# Designing a minibinder against a PadR family transcription regulator

Target sequence: MDFFDNWTVQVRKGLLELCILNLLLEGEQYGYDIIRKVLEVPGFGITEGTLYPLLSRLRLQGLVQTRLVESSSGPARKYYALTAKGRKTASIMNEHLQEILNGLRSMDGTDER

Starting binder sequence: GKSVEELKSEVYRLIFPIAEGKDVEENIKRLKEVVSELKKRGISVEEIEEMIRIGYEVAVDNEEELEKLLKEVL

The target is a bacterial transcription regulator containing a PadR N-terminal domain, and the binder is a 74-residue minibinder. The site combines two helical stretches of the target, one carrying Gly31 and Tyr32 just after loop residue Tyr30, and the other carrying Glu48, Gly49, Tyr52, Pro53 and Leu55. Beside them, a target loop with Pro75 and Ala76 runs into a strand with Arg77, Lys78 and Tyr80. The binder meets this surface with helix 1, helix 3 and the loop after each.

Every structure here, and every gain, loss or lack of change, is a computational estimate rather than a measurement. Each variant is made from the running best, initially the starting binder, and compared with it.

## The face around target Glu48 and Tyr52

The first variant combines Y12L and E57Y. Binder Tyr12, in helix 1, rests against target Glu48, Gly49 and Tyr52, while binder Glu57, in helix 3, has a backbone hydrogen bond with target Lys78. The variant ranks far worse and is dropped. It cannot be placed reliably on the target, so its contacts are unknown. Leucine may be a poor substitute for a broad aromatic ring, but either swap could be responsible.

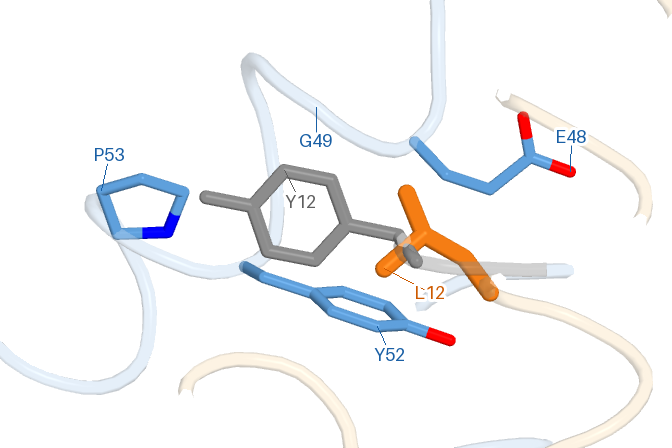
The Y12L swap near target Glu48, Gly49, Tyr52 and Pro53, with the old side chain gray, the new one orange and the target's residues blue. These views use one predicted model apiece and draw its polar contacts as dashes; the text counts only contacts that most of the models share.

Y12E and R13M change neighbours in helix 1. Both original residues touch target Glu48, and binder Arg13 also forms a salt bridge with it. The pair is predicted to be harmful and is not kept. No dependable model of the complex emerges. Removing a positive charge and adding a negative one beside an acidic target residue is a plausible cause.

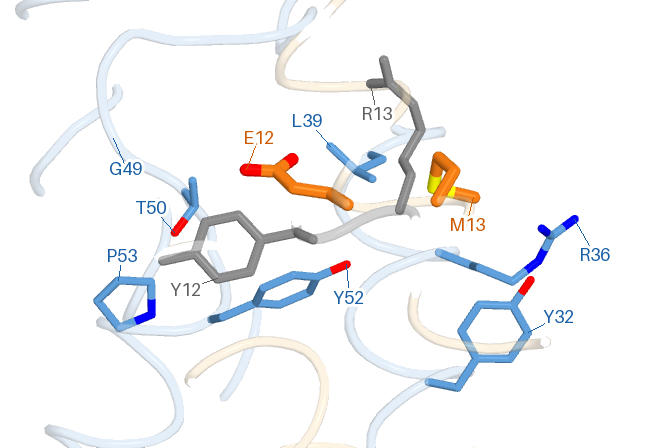
Y12E and R13M, with target residues including Tyr32, Gly49, Tyr52 and Pro53.

S9Q comes with V58L. Binder Ser9 lies against target Glu48 from helix 1. Binder Val58, in helix 3, nestles among target Gly31, Tyr52 and Leu55 and has a backbone hydrogen bond with target Tyr80. Predicted affinity is lower, so the running best stands. The binding geometry is uncertain. Both swaps add bulk and might crowd a close fit, though their effects cannot be separated.

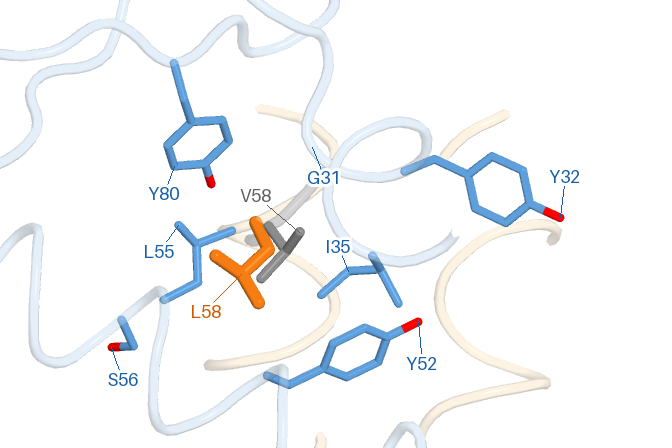
V58L among target residues including Gly31, Tyr52, Leu55 and Tyr80.

Y12R and D61N replace the binder ring that covers target Glu48, Gly49 and Tyr52, and the loop aspartate that touches target Leu68. This variant comes out far behind in the prediction and is discarded. There is no trustworthy structure to inspect. Arginine could in principle pair with target Glu48, but a flexible, charged chain may not replace the flat surface of tyrosine. D61N may share the blame.

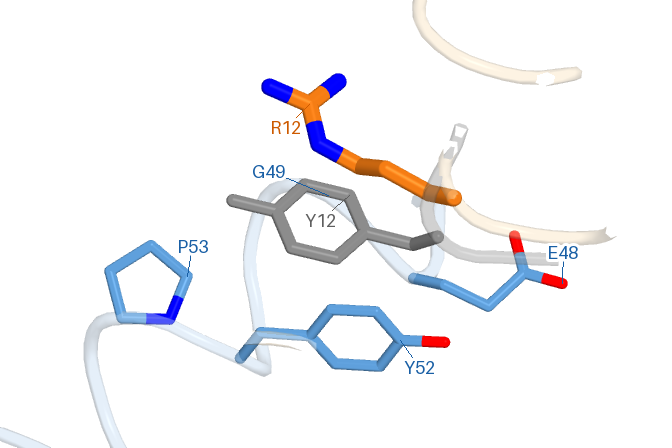
Y12R beside target Glu48, Gly49, Tyr52 and Pro53.

## The end of helix 3 and target Lys78

V60I adds a methylene group to binder Val60, a loop residue in contact with target Pro75. The swap is predicted to be harmless but brings no gain, and the running best keeps valine. Ile60 shows a backbone hydrogen bond with target Lys78 in place of the proline contact, perhaps an even trade.

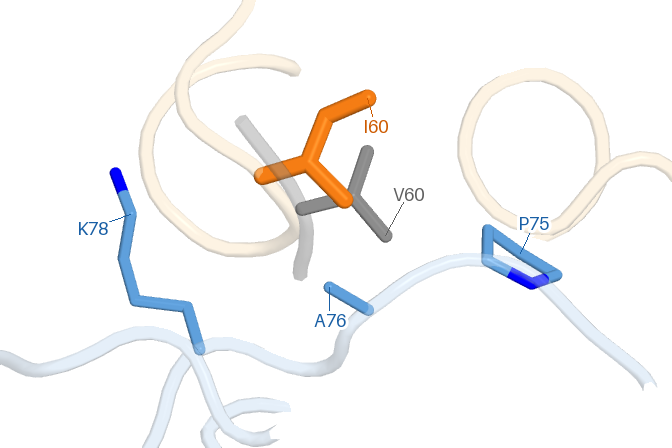
V60I with target Pro75, Ala76 and Lys78.

E57D shortens binder Glu57, whose link to the target is its backbone hydrogen bond with Lys78. Predicted affinity is about the same, and the swap is not carried forward. Asp57 keeps that bond and adds salt bridges to target Arg59 and Lys78. Such pairs may do little more than repay the cost of taking charged groups away from water.

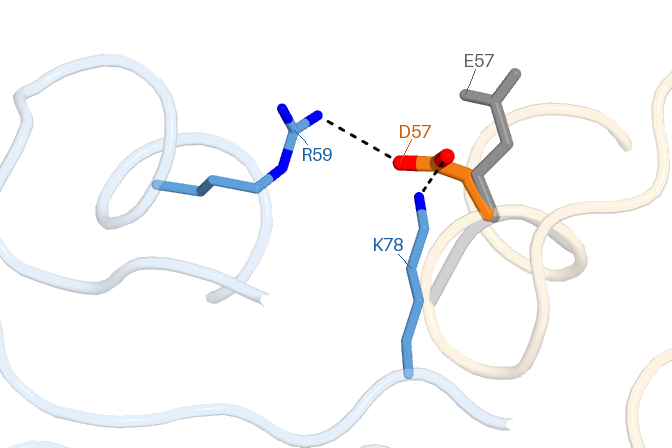
E57D with target Arg59 and Lys78.

## Along helix 1 and its adjoining loop

In the variant with S9D and Y12R, both replaced binder residues touch target Glu48, and Tyr12 also covers target Gly49 and Tyr52. The combination is predicted to weaken binding and is set aside. The binder's position on the target is unresolved. Loss of the ring and repulsion between Asp9 and target Glu48 are both possible causes, although the setback is smaller than when Y12R accompanies D61N.

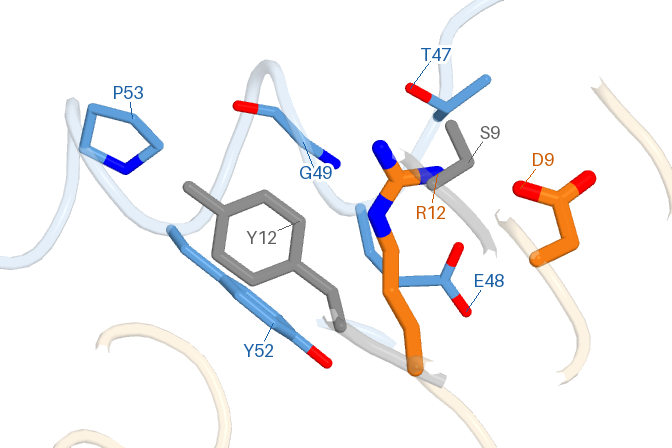
S9D and Y12R near target Thr47, Glu48, Gly49, Tyr52 and Pro53.

E20Y alters the far end of helix 1, where binder Glu20 leans on target Tyr30, hydrogen bonds to it and forms a salt bridge with target Arg77. The variant ranks level with the running best, which stays. Tyr20 lies against target Tyr32 and Arg77. Elsewhere, binder Phe16 reaches target Ile35 and binder Val58 loses touch with target Gly31. New packing seems to offset the lost polar interactions.

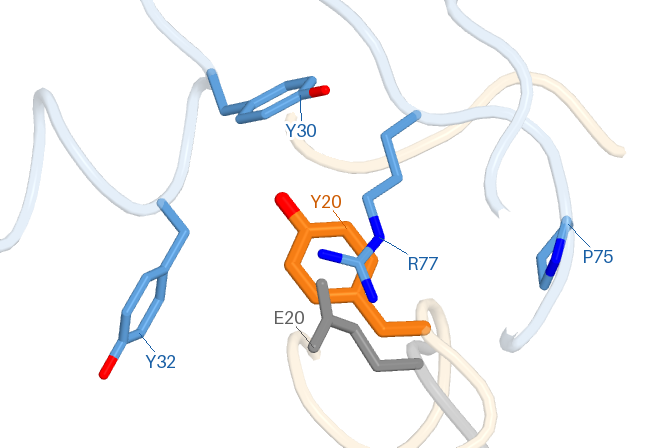
E20Y with target Tyr30, Tyr32, Pro75 and Arg77.

F16I and A19W shrink one helix 1 side chain and enlarge another. Binder Phe16 sits against target Tyr30 and Tyr32, while binder Ala19 only grazes target Pro75. The prediction hardly moves, and neither swap is adopted. Ile16 retains the Tyr32 contact and Trp19 settles on Pro75. Binder Val60 gains a backbone hydrogen bond with target Lys78, while binder Glu20 stops packing against target Tyr30. Gains and losses may cancel.

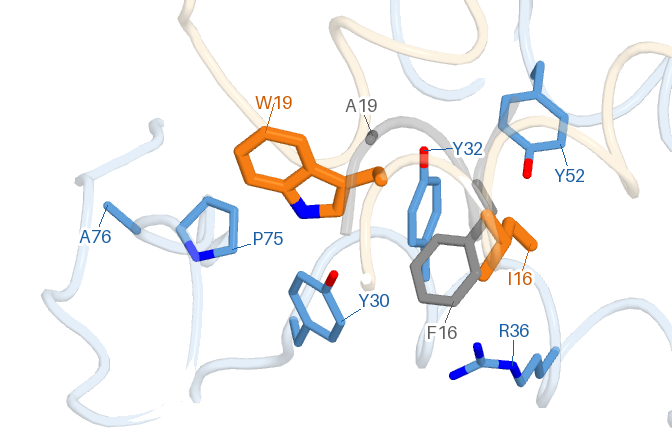
F16I and A19W with target residues including Tyr30, Tyr32 and Pro75.

E20Q is paired with G21H. Binder Glu20 engages target Tyr30 and Arg77, whereas Gly21, in the following loop, has no lasting target contact. The variant comes out ahead in the prediction and becomes the running best. Gln20 keeps the hydrogen bond to Tyr30 without the salt bridge to Arg77, and His21 rests on target Pro75. Binder Glu5 now touches target Thr47, and binder Asp61 forms a salt bridge with target Lys78. A ring against proline is often favorable and may explain the gain, but neither swap is tested alone.

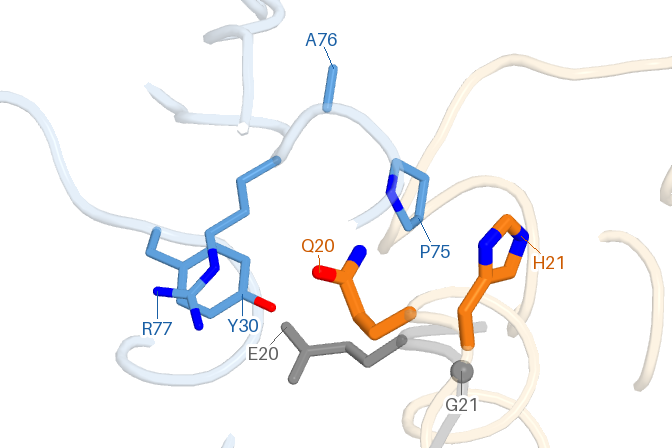
E20Q and G21H with target Tyr30, Pro75, Ala76 and Arg77.

## Helices 1 and 3 over the target's helical surface

Y12N and F16L remove two binder rings: Tyr12 from target Glu48, Gly49 and Tyr52, and Phe16 from target Tyr30, Tyr32 and, in this running best, Tyr52. Predicted affinity is far lower, and both rings stay. Asn12 touches only Tyr52, with which it has a backbone hydrogen bond, and Leu16 keeps Tyr32 and Tyr52. Binder Gln20 gains packing against target Tyr30, but binder Glu5 and Ser9 lose target Thr47 and Glu48, respectively. The smaller side chains probably leave this part of helix 1 less well seated.

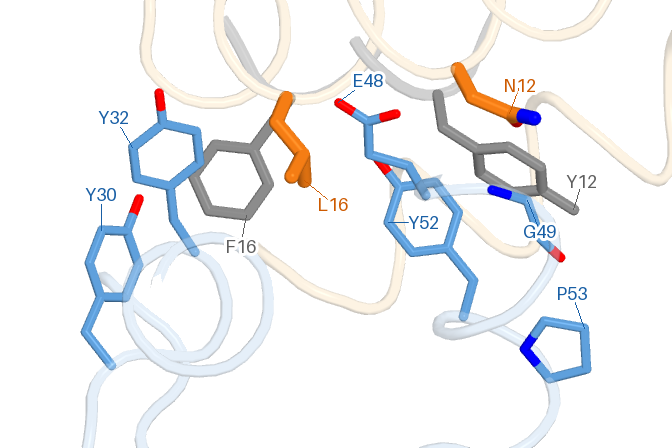
Y12N and F16L with target Tyr30, Tyr32, Glu48, Gly49, Tyr52 and Pro53.

S9Y and E57Q change binder Ser9, which touches and hydrogen bonds to target Glu48, and binder Glu57, with its backbone bond to target Lys78. Together they are predicted to be very harmful and are rejected. The complex has no reliable arrangement. Tyrosine may be too large for position 9, and losing a negative charge near the target lysine could also matter.

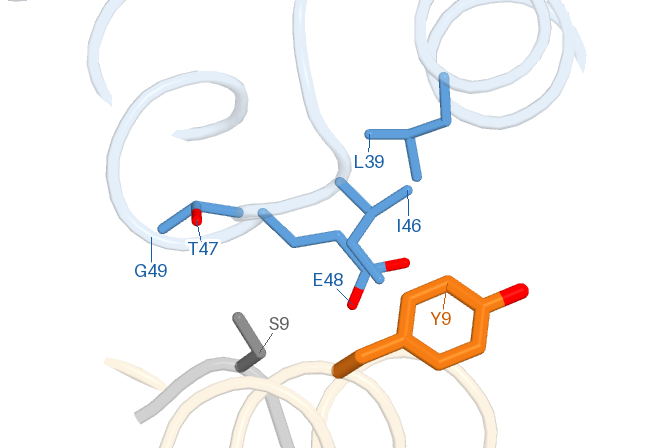
S9Y near target Leu39, Ile46, Thr47, Glu48 and Gly49.

Y12Q and I54M both involve target Tyr52, which binder Tyr12 contacts along with Glu48 and Gly49, and binder Ile54, in helix 3, along with Pro53. The variant ranks far worse and goes no further. Met54 keeps the same partners. Gln12 touches Glu48 and Tyr52 and has a backbone hydrogen bond with the latter, but no longer covers Gly49. Binder Arg13 loses its salt bridge to target Glu48, Ser9 shifts its packing from Glu48 to target Thr47, and Glu5 leaves Thr47. New contacts from binder Phe16 to target Ile35 and from binder Gln20 to target Arg77 apparently do not compensate. The missing ring is the likelier cause, though methionine may contribute.

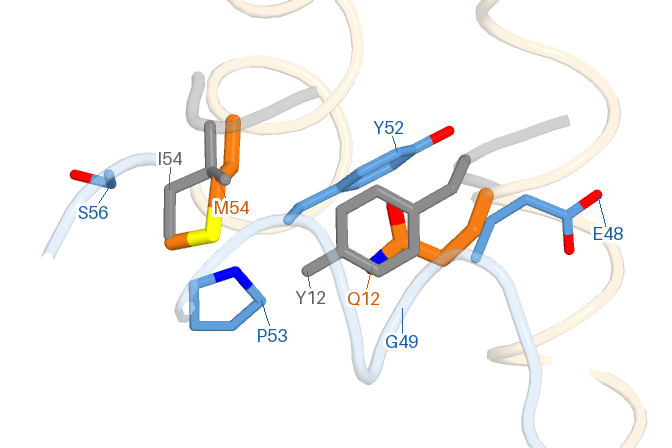
Y12Q and I54M with target Glu48, Gly49, Tyr52, Pro53 and Ser56.

I15V trims binder Ile15, a helix 1 residue with no persistent target contact. The swap is predicted to strengthen binding and joins the running best. Val15 makes no steady contact either, but binder Tyr12 now reaches target Pro53, and binder Ser9 loses its hydrogen bond to target Glu48. These contacts do not clearly explain the gain; a small shift in the seating of the helix is one possibility.

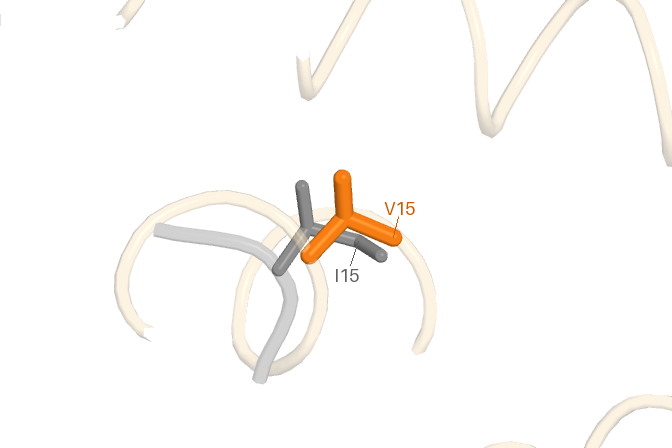
I15V, with no target residue close enough to be drawn.

## The loop after helix 3 and the edge of helix 1

D61W puts a large aromatic group in place of binder Asp61, which has a salt bridge with target Lys78. It comes out behind in the prediction, so aspartate stays. Trp61 only brushes target Leu68 and Lys78, suggesting that a charge pair is given up for very little packing.

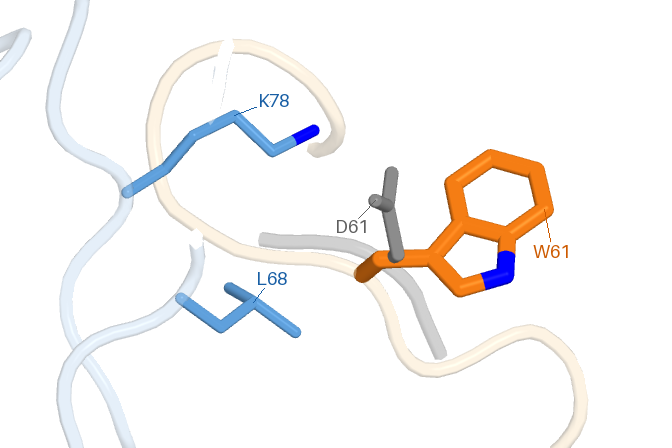
D61W with target Leu68 and Lys78.

S9A and V60I act on separate parts of the site. Binder Ser9 now hydrogen bonds to the backbone of target Gly49, and binder Val60 has only glancing contact with target Leu68, Ala76 and Lys78. The pair is predicted to be helpful, and both swaps enter the running best. Ala9 skims target Thr47, Glu48 and Gly49, Ile60 fits against target Pro75 and Ala76, and binder Phe16 gains contact with target Gly31. Alanine may favor the helix while isoleucine fills space at the loop. V60I alone is neutral in the starting binder, so the gain could come from S9A, the changed background or the combination.

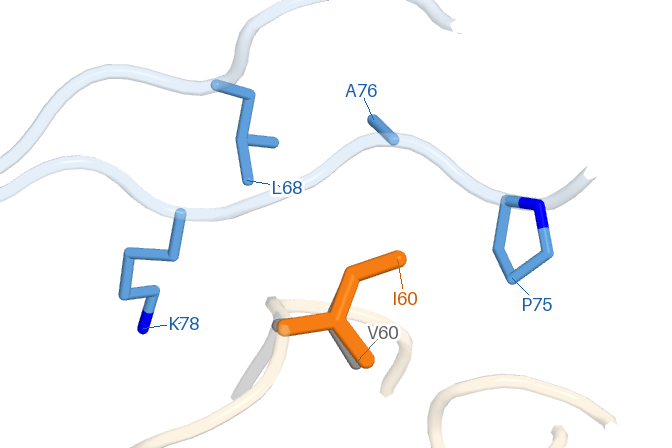
V60I with target Leu68, Pro75, Ala76 and Lys78.

I60Q introduces a polar side chain where binder Ile60 meets target Pro75 and Ala76. Predicted affinity is essentially unchanged, and isoleucine is retained. Gln60 hydrogen bonds to the backbone of Ala76 and has a backbone hydrogen bond with target Lys78. Binder Asp61 gains contact with target Leu68, while binder Gln20 loses its own bond to the Ala76 backbone. Hydrogen bonding appears able to stand in for packing here.

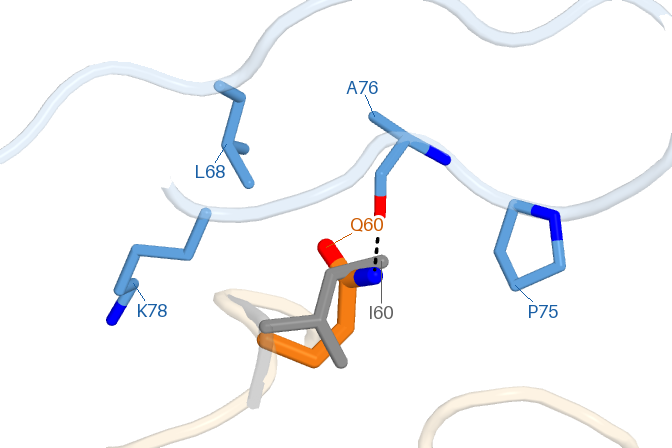
I60Q with target Leu68, Pro75, Ala76 and Lys78.

## The interface as a whole

The overall best design carries S9A, I15V, E20Q, G21H and V60I. It ranks far better than the starting binder, and its interface is predicted with confidence.

Final binder sequence: GKSVEELKAEVYRLVFPIAQHKDVEENIKRLKEVVSELKKRGISVEEIEEMIRIGYEVAIDNEEELEKLLKEVL

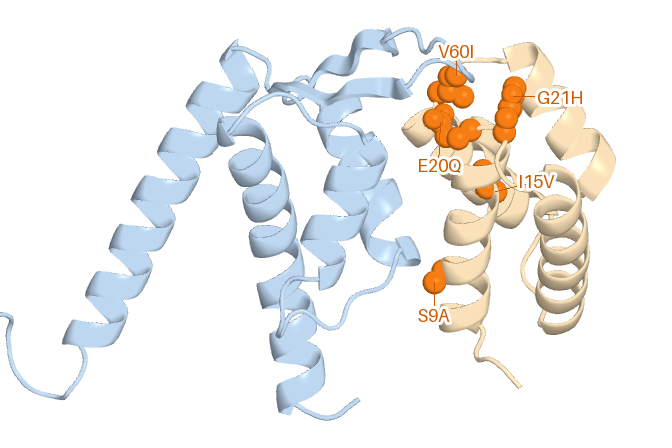
The whole final complex, with the target pale blue, the binder pale orange and the side chains that differ from the start as orange spheres.

The predictions favor an aromatic and aliphatic cluster around target Tyr52, formed by binder Tyr12, Phe16, Ile54 and Val58. Tyr12 also spreads over target Glu48, Gly49 and Pro53, and every variant that replaces it falls behind, although each carries a second swap. Phe16 covers target Tyr30, Gly31 and Tyr32, with isoleucine tolerated there alongside A19W. Away from direct contact, valine is preferred to isoleucine at binder position 15.

Around this cluster, the favored design pairs binder Arg13 with target Glu48 and binder Asp61 with target Lys78. Binder residues 57 and 58 have backbone hydrogen bonds with target Lys78 and Tyr80, and either acidic side chain serves at 57. Binder Gln20 hydrogen bonds to target Tyr30 and the Ala76 backbone, while binder His21 and Ile60 both lie against target Pro75. Position 60 accepts glutamine about equally well.

The predictions therefore favor keeping the ring at binder position 12, a small uncharged residue at 9, a compact hydrophobic one at 58 and the charges at 13 and 61. They argue against added bulk at 9, 58 or 61 and against new acidic residues near target Glu48, though of these warnings only the one for 61 rests on a single swap.